An exposed patch of aromatic and aliphatic side chains, bordered by a loop carrying both an aspartate and an arginine, poses a mixed chemical problem: a binder must cover nonpolar surface while accommodating opposite charges close together. The site belongs to the FKBP-type PPIase domain of trigger factor from Koribacter versatilis.

Target sequence: GDFVQISFEGRDKSDPEAKPVEVPSIMVELGGSNTVQEFTENLRGTKAGDEKTFDVVYPADYGDQRLAGKSVEYHVSVKSLKKKIFP

Starting minibinder, 75 residues: SMSALARAIEEAVQRASSGEMSKTIDAAMKELEKHETEETKEFVEEIKSLLEMLRLKIIGKKSFLRQIRAKAKAS

The two are predicted to dock like this:
């Protein structure tokens, strides 16, 4: 899949006093295996300069107990788009 | 060296099952913090960000491995 360079902030909606997760730059592959689908769904079709806000609900059986059953609100800024070159 | 630490983290993540991944990530974070210096802090923060993205499932294991290998090679 295509790659999107983003920055984002994630806030646990159940704990408003917790410090948010902030990432200033990361490459995300759209349609990546074993990833939360909300990122692919919200970032597909965006362009540089777009901003998206969406929630991810982690399942109750999630392997990380800090996240299991939690709802995290992500604020995402699209920095650039990268395409894979196909023959 | 930081390249050796990055490779150790890569190998630990590669071996980790889904049930072990959270502990593996936590251990890697702690090792990075132990070896952080003024000269290495940008590299440490980059690897910590990749680990956080893996924990949040924003990137997958395959993507994590590719990206950490690239950073280890560049250092």
């Amino acid at each position: 899949g295509d790659f999107v360079q983003i920055s984002f902030e994630g806030r646990d909606k159940s704990d408003p006093e917790a410090k948010p997760v902030e990432v200033p730059s990361i490459m995300v592959e759209l349609g990546g295996s074993n990833t939360v689908q909300e990122f692919t769904e919200n970032l597909r079709g965006t362009k540089a300069g777009d901003e998206k806000t969406f929630d991810v609900v982690y399942p109750a059986d999630y392997g990380d107990q800090r996240l299991a059953g939690k709802s995290v609100e992500y604020h995402v800024s699209v920095k650039s788009l990268k395409k894979k070159i196909f023959p | 060296s930081m390249s050796a630490l990055a490779r150790a983290i890569e190998e630990a993540v590669q071996r980790a099952s889904s049930g072990e991944m959270s502990k593996t990530i936590d251990a890697a974070m702690k090792e990075l913090e132990k070896h952080e210096t003024e000269e290495t802090k940008e590299f440490v923060e980059e690897i910590k960000s990749l680990l956080e993205m893996l924990r949040l499932k924003i990137i997958g294991k395959k993507s994590f491995l590719r990206q950490i290998r690239a950073k280890a090679k560049a250092s």

All structures are computed, and each change in binding reflects how a prediction model rates the interface, not a measurement.

At the start, binder helix 3 and the following loop cover the nonpolar patch, while helix 2 and the end of helix 3 meet target Asp64 and Arg66. Below, residues belong to the binder unless identified as the target's.

## Design 1

Ser22→Met + Leu50→Met + Lys57→Gln is disfavored by the calculation, and no reliable pose emerges. In the working design, Ser22 in helix 2 hydrogen-bonds to target Asp64 and Arg66, Leu50 in helix 3 grazes target Ile26, and loop residue Lys57 engages target Asn34, Val36 and Tyr62. Losing the serine hydroxyl may matter, but the edits cannot be separated.

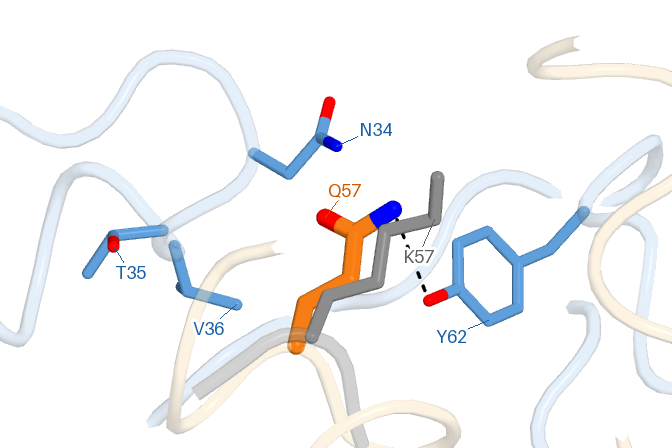
Lys57→Gln beside target Asn34, Val36 and Tyr62, with the old side chain gray, the new one orange and target residues blue. Dashes in these pictures mark polar contacts in a single prediction; a bond that most other predictions lack is treated as absent in the text.

## Design 2

Arg55→Glu is predicted to be strongly deleterious. Arg55, in helix 3, forms a salt bridge with target Asp64, whereas the variant cannot be placed with confidence. Reversing the charge probably turns that attraction into repulsion.

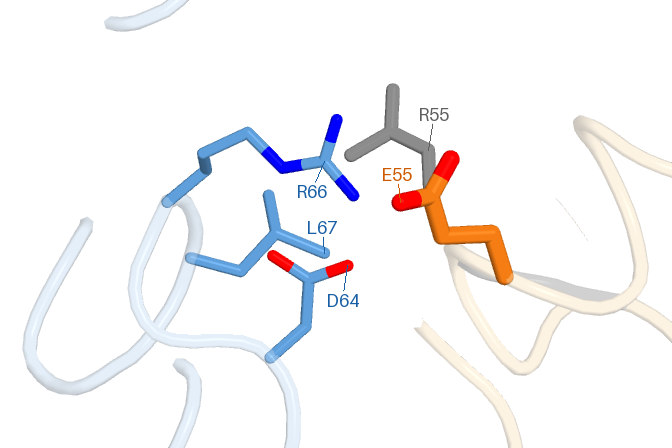
Arg55→Glu, laid onto the earlier pose, near target Asp64, Arg66 and Leu67.

## Design 3

Glu52→Ile + Leu56→His + Lys62→Glu is superior by the score and becomes the working design. In helix 3, Ile52 keeps glutamate's contact with target Val21 and adds target Val23, which Met53 releases. His56 retains leucine's contacts with target Tyr58 and Leu67, reaches target Val21 and hydrogen-bonds to target Tyr74. Position 62 in helix 4 has no lasting contact either way. A nonpolar partner for the valines and a polar one for the tyrosine hydroxyl could both contribute.

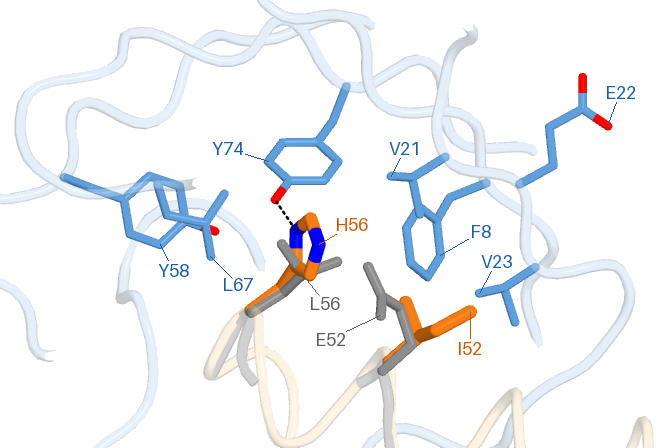
Leu56→His + Glu52→Ile among target Val21, Val23, Tyr58, Leu67 and Tyr74.

## Design 4

Ser49→Tyr + His56→Phe + Gly60→Asn is predicted to be neutral and is not kept. Positions 49 (helix 3) and 60 (loop) previously only skim the surface. Now Tyr49 lies against target Val23 and Pro24, and Asn60 touches target Thr35 and hydrogen-bonds to the backbone of target Ser33. Phe56 trades the hydrogen bond to target Tyr74 for packing, and Ile52 leaves target Val23. Gains and losses may cancel.

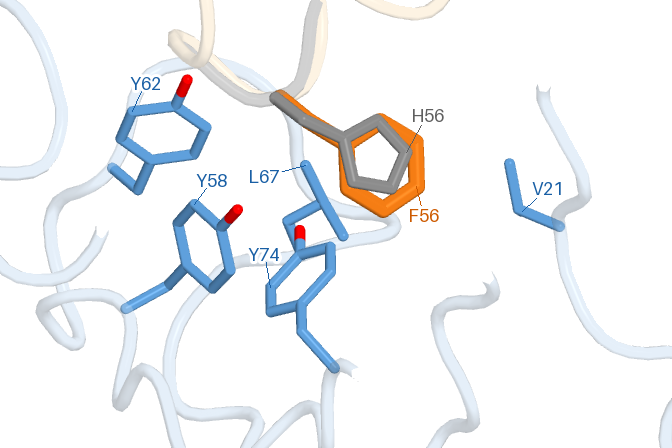
His56→Phe with target Val21, Tyr58, Leu67 and Tyr74.

## Design 5

The calculation is indifferent to Glu45→Gln, so Glu45 stays. This helix 3 position goes from no stable contact to brushing target Pro24, apparently too peripheral for its charge to matter.

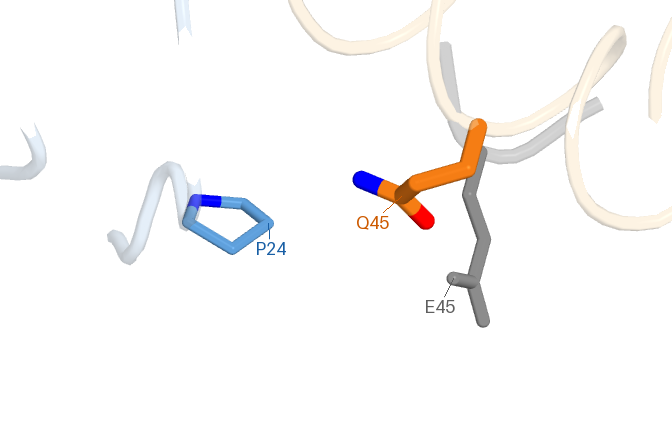
Glu45→Gln near target Pro24.

## Design 6

Ser49→Ile + Arg55→Tyr + Lys57→Ser is far inferior by the score, with no trustworthy pose. Tyrosine cannot reproduce the salt bridge to target Asp64, and serine lacks the long chain that Lys57 rests on target Tyr62. Either loss could contribute, as could added bulk at 49.

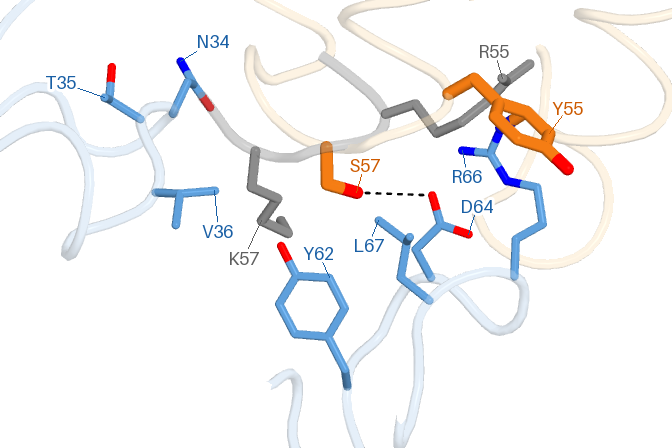
Arg55→Tyr + Lys57→Ser with target Val36, Tyr62, Asp64 and Arg66.

## Design 7

The calculation strongly favors Met53→Ser, which joins the working design. Met53 reaches from helix 3 to target Phe8, Ile26 and Val28, and serine keeps only the isoleucine contact. Ile58 also loses target Val28, but Glu45 now meets target Pro24 and Ile59 meets target Ile26. Removing hydrophobic packing usually carries a cost, so methionine may be crowding the interface, with a small residue letting its neighbors settle.

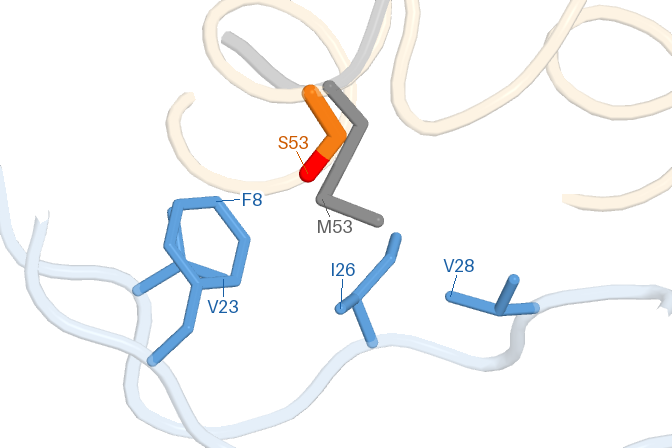
Met53→Ser facing target Phe8, Val23, Ile26 and Val28.

## Design 8

Leu50→Val + Ser53→Asn + Ile59→Val is strongly disfavored by the calculation, and the binder's placement becomes uncertain. All three original residues lean on target Ile26. Shortening the aliphatic chains while inserting a larger polar group plausibly spoils that shared fit.

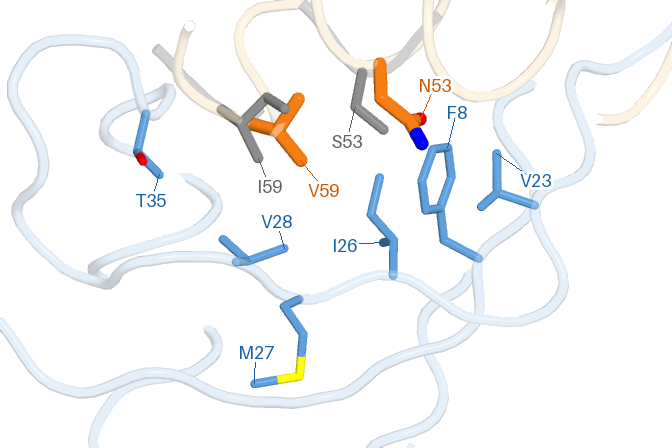
Ser53→Asn + Ile59→Val around target Phe8, Ile26 and Val28.

## Design 9

Arg55→Tyr alone is predicted to be highly deleterious. Tyrosine hydrogen-bonds to target Asp64 and Arg66 and adds packing against target Leu67. It gives up arginine's salt bridge to target Asp64 and the backbone hydrogen bond to target Tyr62, for which the new contacts seem a poor exchange.

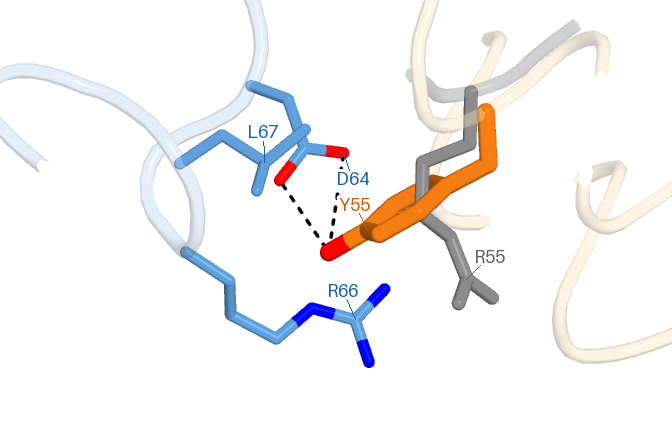
Arg55→Tyr beside target Asp64, Arg66 and Leu67.

## Design 10

By the score, Asp26→Pro is inferior to the working design. The salt bridge from helix 2 to target Arg66 disappears, and proline makes no lasting contact. Ser22 and Arg55 also lose their polar links to target Asp64, suggesting that proline, a poor helix former, disturbs the surrounding network.

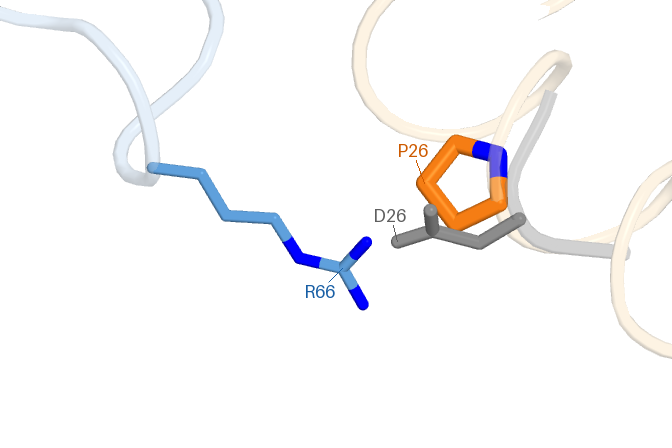
Asp26→Pro opposite target Arg66.

## Design 11

Ser49→Thr + Leu50→Ile + Arg55→Lys is heavily disfavored by the calculation. Thr49 gains packing against target Val23, while Ile50 nearly lets go of target Ile26. Lys55 preserves the salt bridge to target Asp64 but no longer lies against target Arg66, which also loses its bridge to Asp26. Positive charge alone may be insufficient at 55, though the other edits cloud that reading.

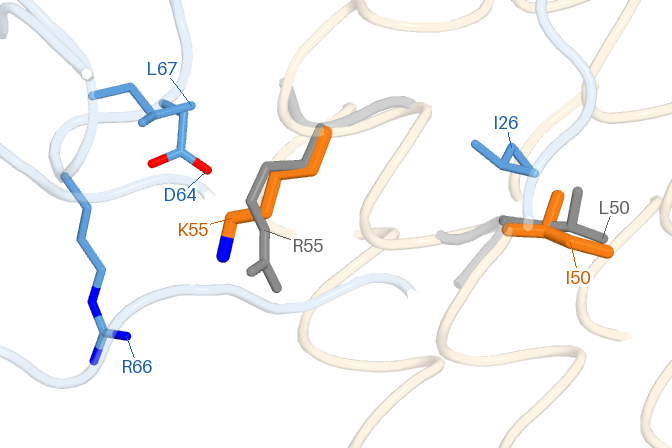
Arg55→Lys + Leu50→Ile with target Ile26, Asp64 and Arg66.

## Design 12

His56→Val is predicted to be deleterious. The backbone hydrogen bond to target Tyr58 survives, but valine touches target Phe8 in place of target Val21 and Leu67. Target Tyr74 loses both histidine's hydrogen bond and its packing with Ile58. A short, branched side chain probably fills this pocket less well than a ring.

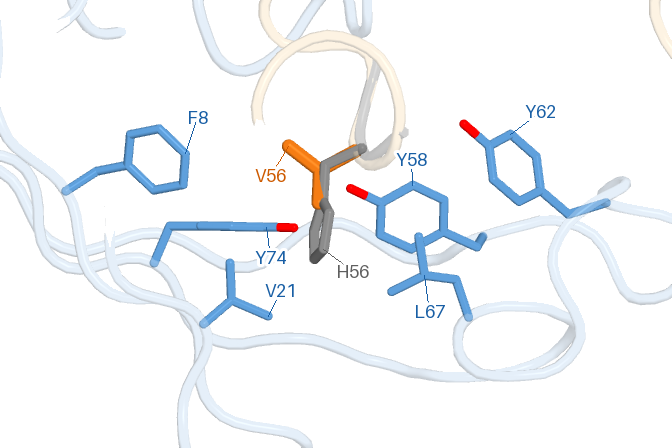
His56→Val among target Phe8, Val21, Leu67 and Tyr74.

## Design 13

The calculation strongly disfavors Ser22→Asp + Glu45→Lys + Arg55→Glu. Lys45 keeps the contact with target Pro24, but target Asp64 now faces carboxylates where it had a hydroxyl and a cation. Glu55 does form a salt bridge with target Arg66, which the repulsion presumably outweighs.

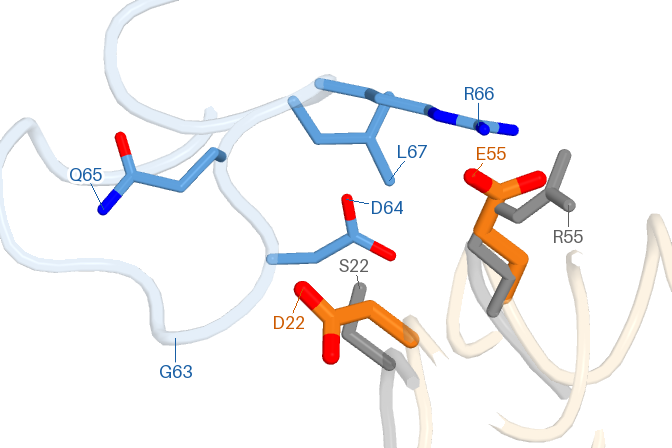
Arg55→Glu + Ser22→Asp beside target Asp64 and Arg66.

## Design 14

His56→Ile + Lys57→Met + Gly60→Arg is far inferior by the score and yields no dependable pose. The edits remove the ring that bonds to target Tyr74, replace the lysine on target Tyr62, and put bulk where glycine skims target Ser33 through Thr35. Their separate effects are unresolved.

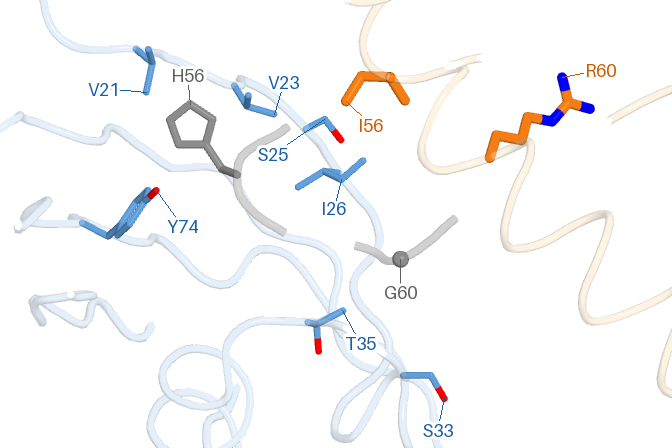
His56→Ile + Gly60→Arg, laid onto the earlier pose, near target Val21, Ser33, Thr35 and Tyr74.

## Design 15

Asp26→Glu + Leu50→Gly + His56→Tyr is predicted to be severely deleterious. The salt bridge from 26 to target Arg66 and the packing of 50 against target Ile26 both dwindle to glancing contacts. Tyr56 keeps histidine's packing but not its hydrogen bond to target Tyr74. Any of these losses could count, and glycine may also loosen helix 3.

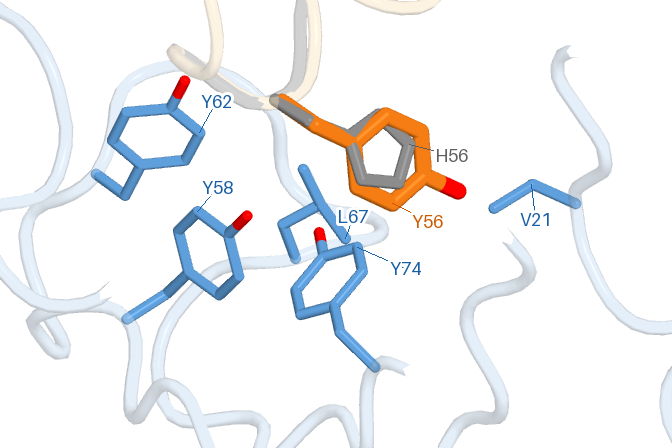
His56→Tyr with target Val21, Tyr58, Leu67 and Tyr74.

## Design 16

Ser22→Asn is disfavored by the calculation. Asparagine still touches target Asp64 but loses serine's hydrogen bond to it, suggesting that the spacing suits a short hydroxyl.

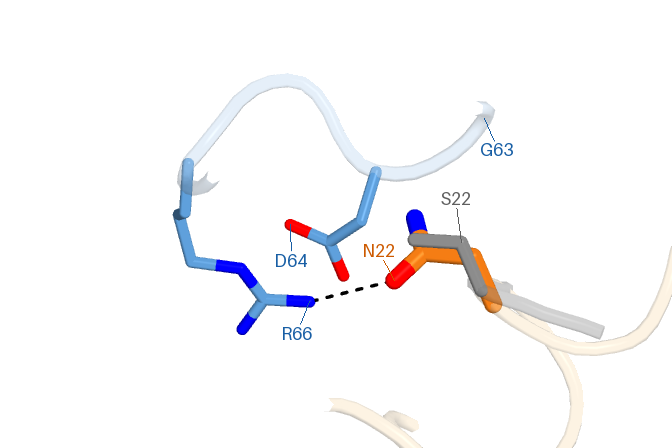
Ser22→Asn near target Gly63, Asp64 and Arg66.

## Design 17

Ser49→Asp is predicted to be neutral, and the working design stands. Serine lightly brushes target Val23 through Ile26. Aspartate rests on target Val23 while Glu45 loses target Pro24, apparently an even trade at the rim.

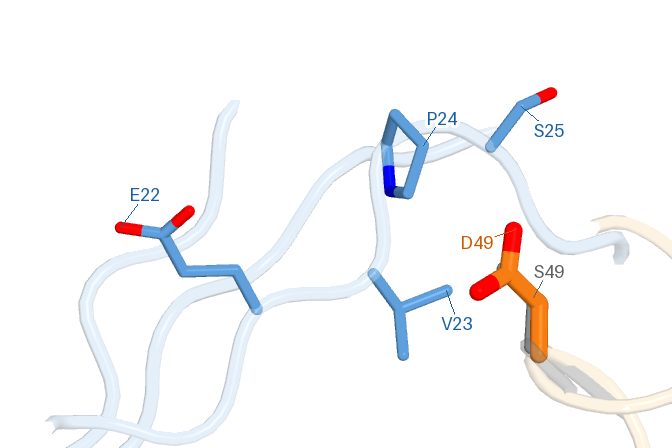
Ser49→Asp alongside target Val23, Pro24 and Ser25.

## What the target wants

The best overall is design 7, carrying Glu52→Ile + Met53→Ser + Leu56→His + Lys62→Glu. It is far superior to the start by the score, and its interface is predicted with confidence.

Final sequence: SMSALARAIEEAVQRASSGEMSKTIDAAMKELEKHETEETKEFVEEIKSLLISLRHKIIGKESFLRQIRAKAKAS

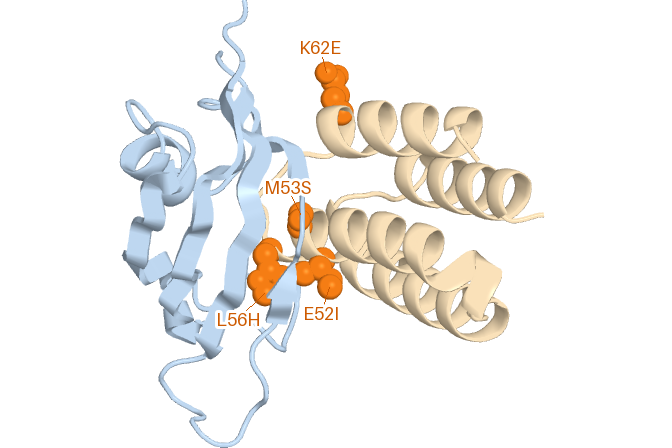
The final complex, with the target pale blue, the binder pale orange and side chains that differ from the start as orange spheres.

At the charged loop, the predictions favor arginine at 55 and a small hydroxyl at 22 facing target Asp64, with aspartate at 26 facing target Arg66. They disfavor glutamate or tyrosine at 55, asparagine at 22 and proline at 26.

On the nonpolar patch, they favor a small serine over methionine at 53, and histidine over valine at 56, where phenylalanine may also be tolerated. The favored arrangement places Ile52 on target Val23, Leu50 and Ile59 on target Ile26, and Ile58 against target Phe8, Phe39 and Tyr74, while Lys57 pairs its backbone with that of target Val36. None of these five is tested alone, but combinations that trim 50 or 59 or replace 57 are disfavored. Rim positions 45 and 49 appear more permissive, and the single edits tried there bring no predicted gain.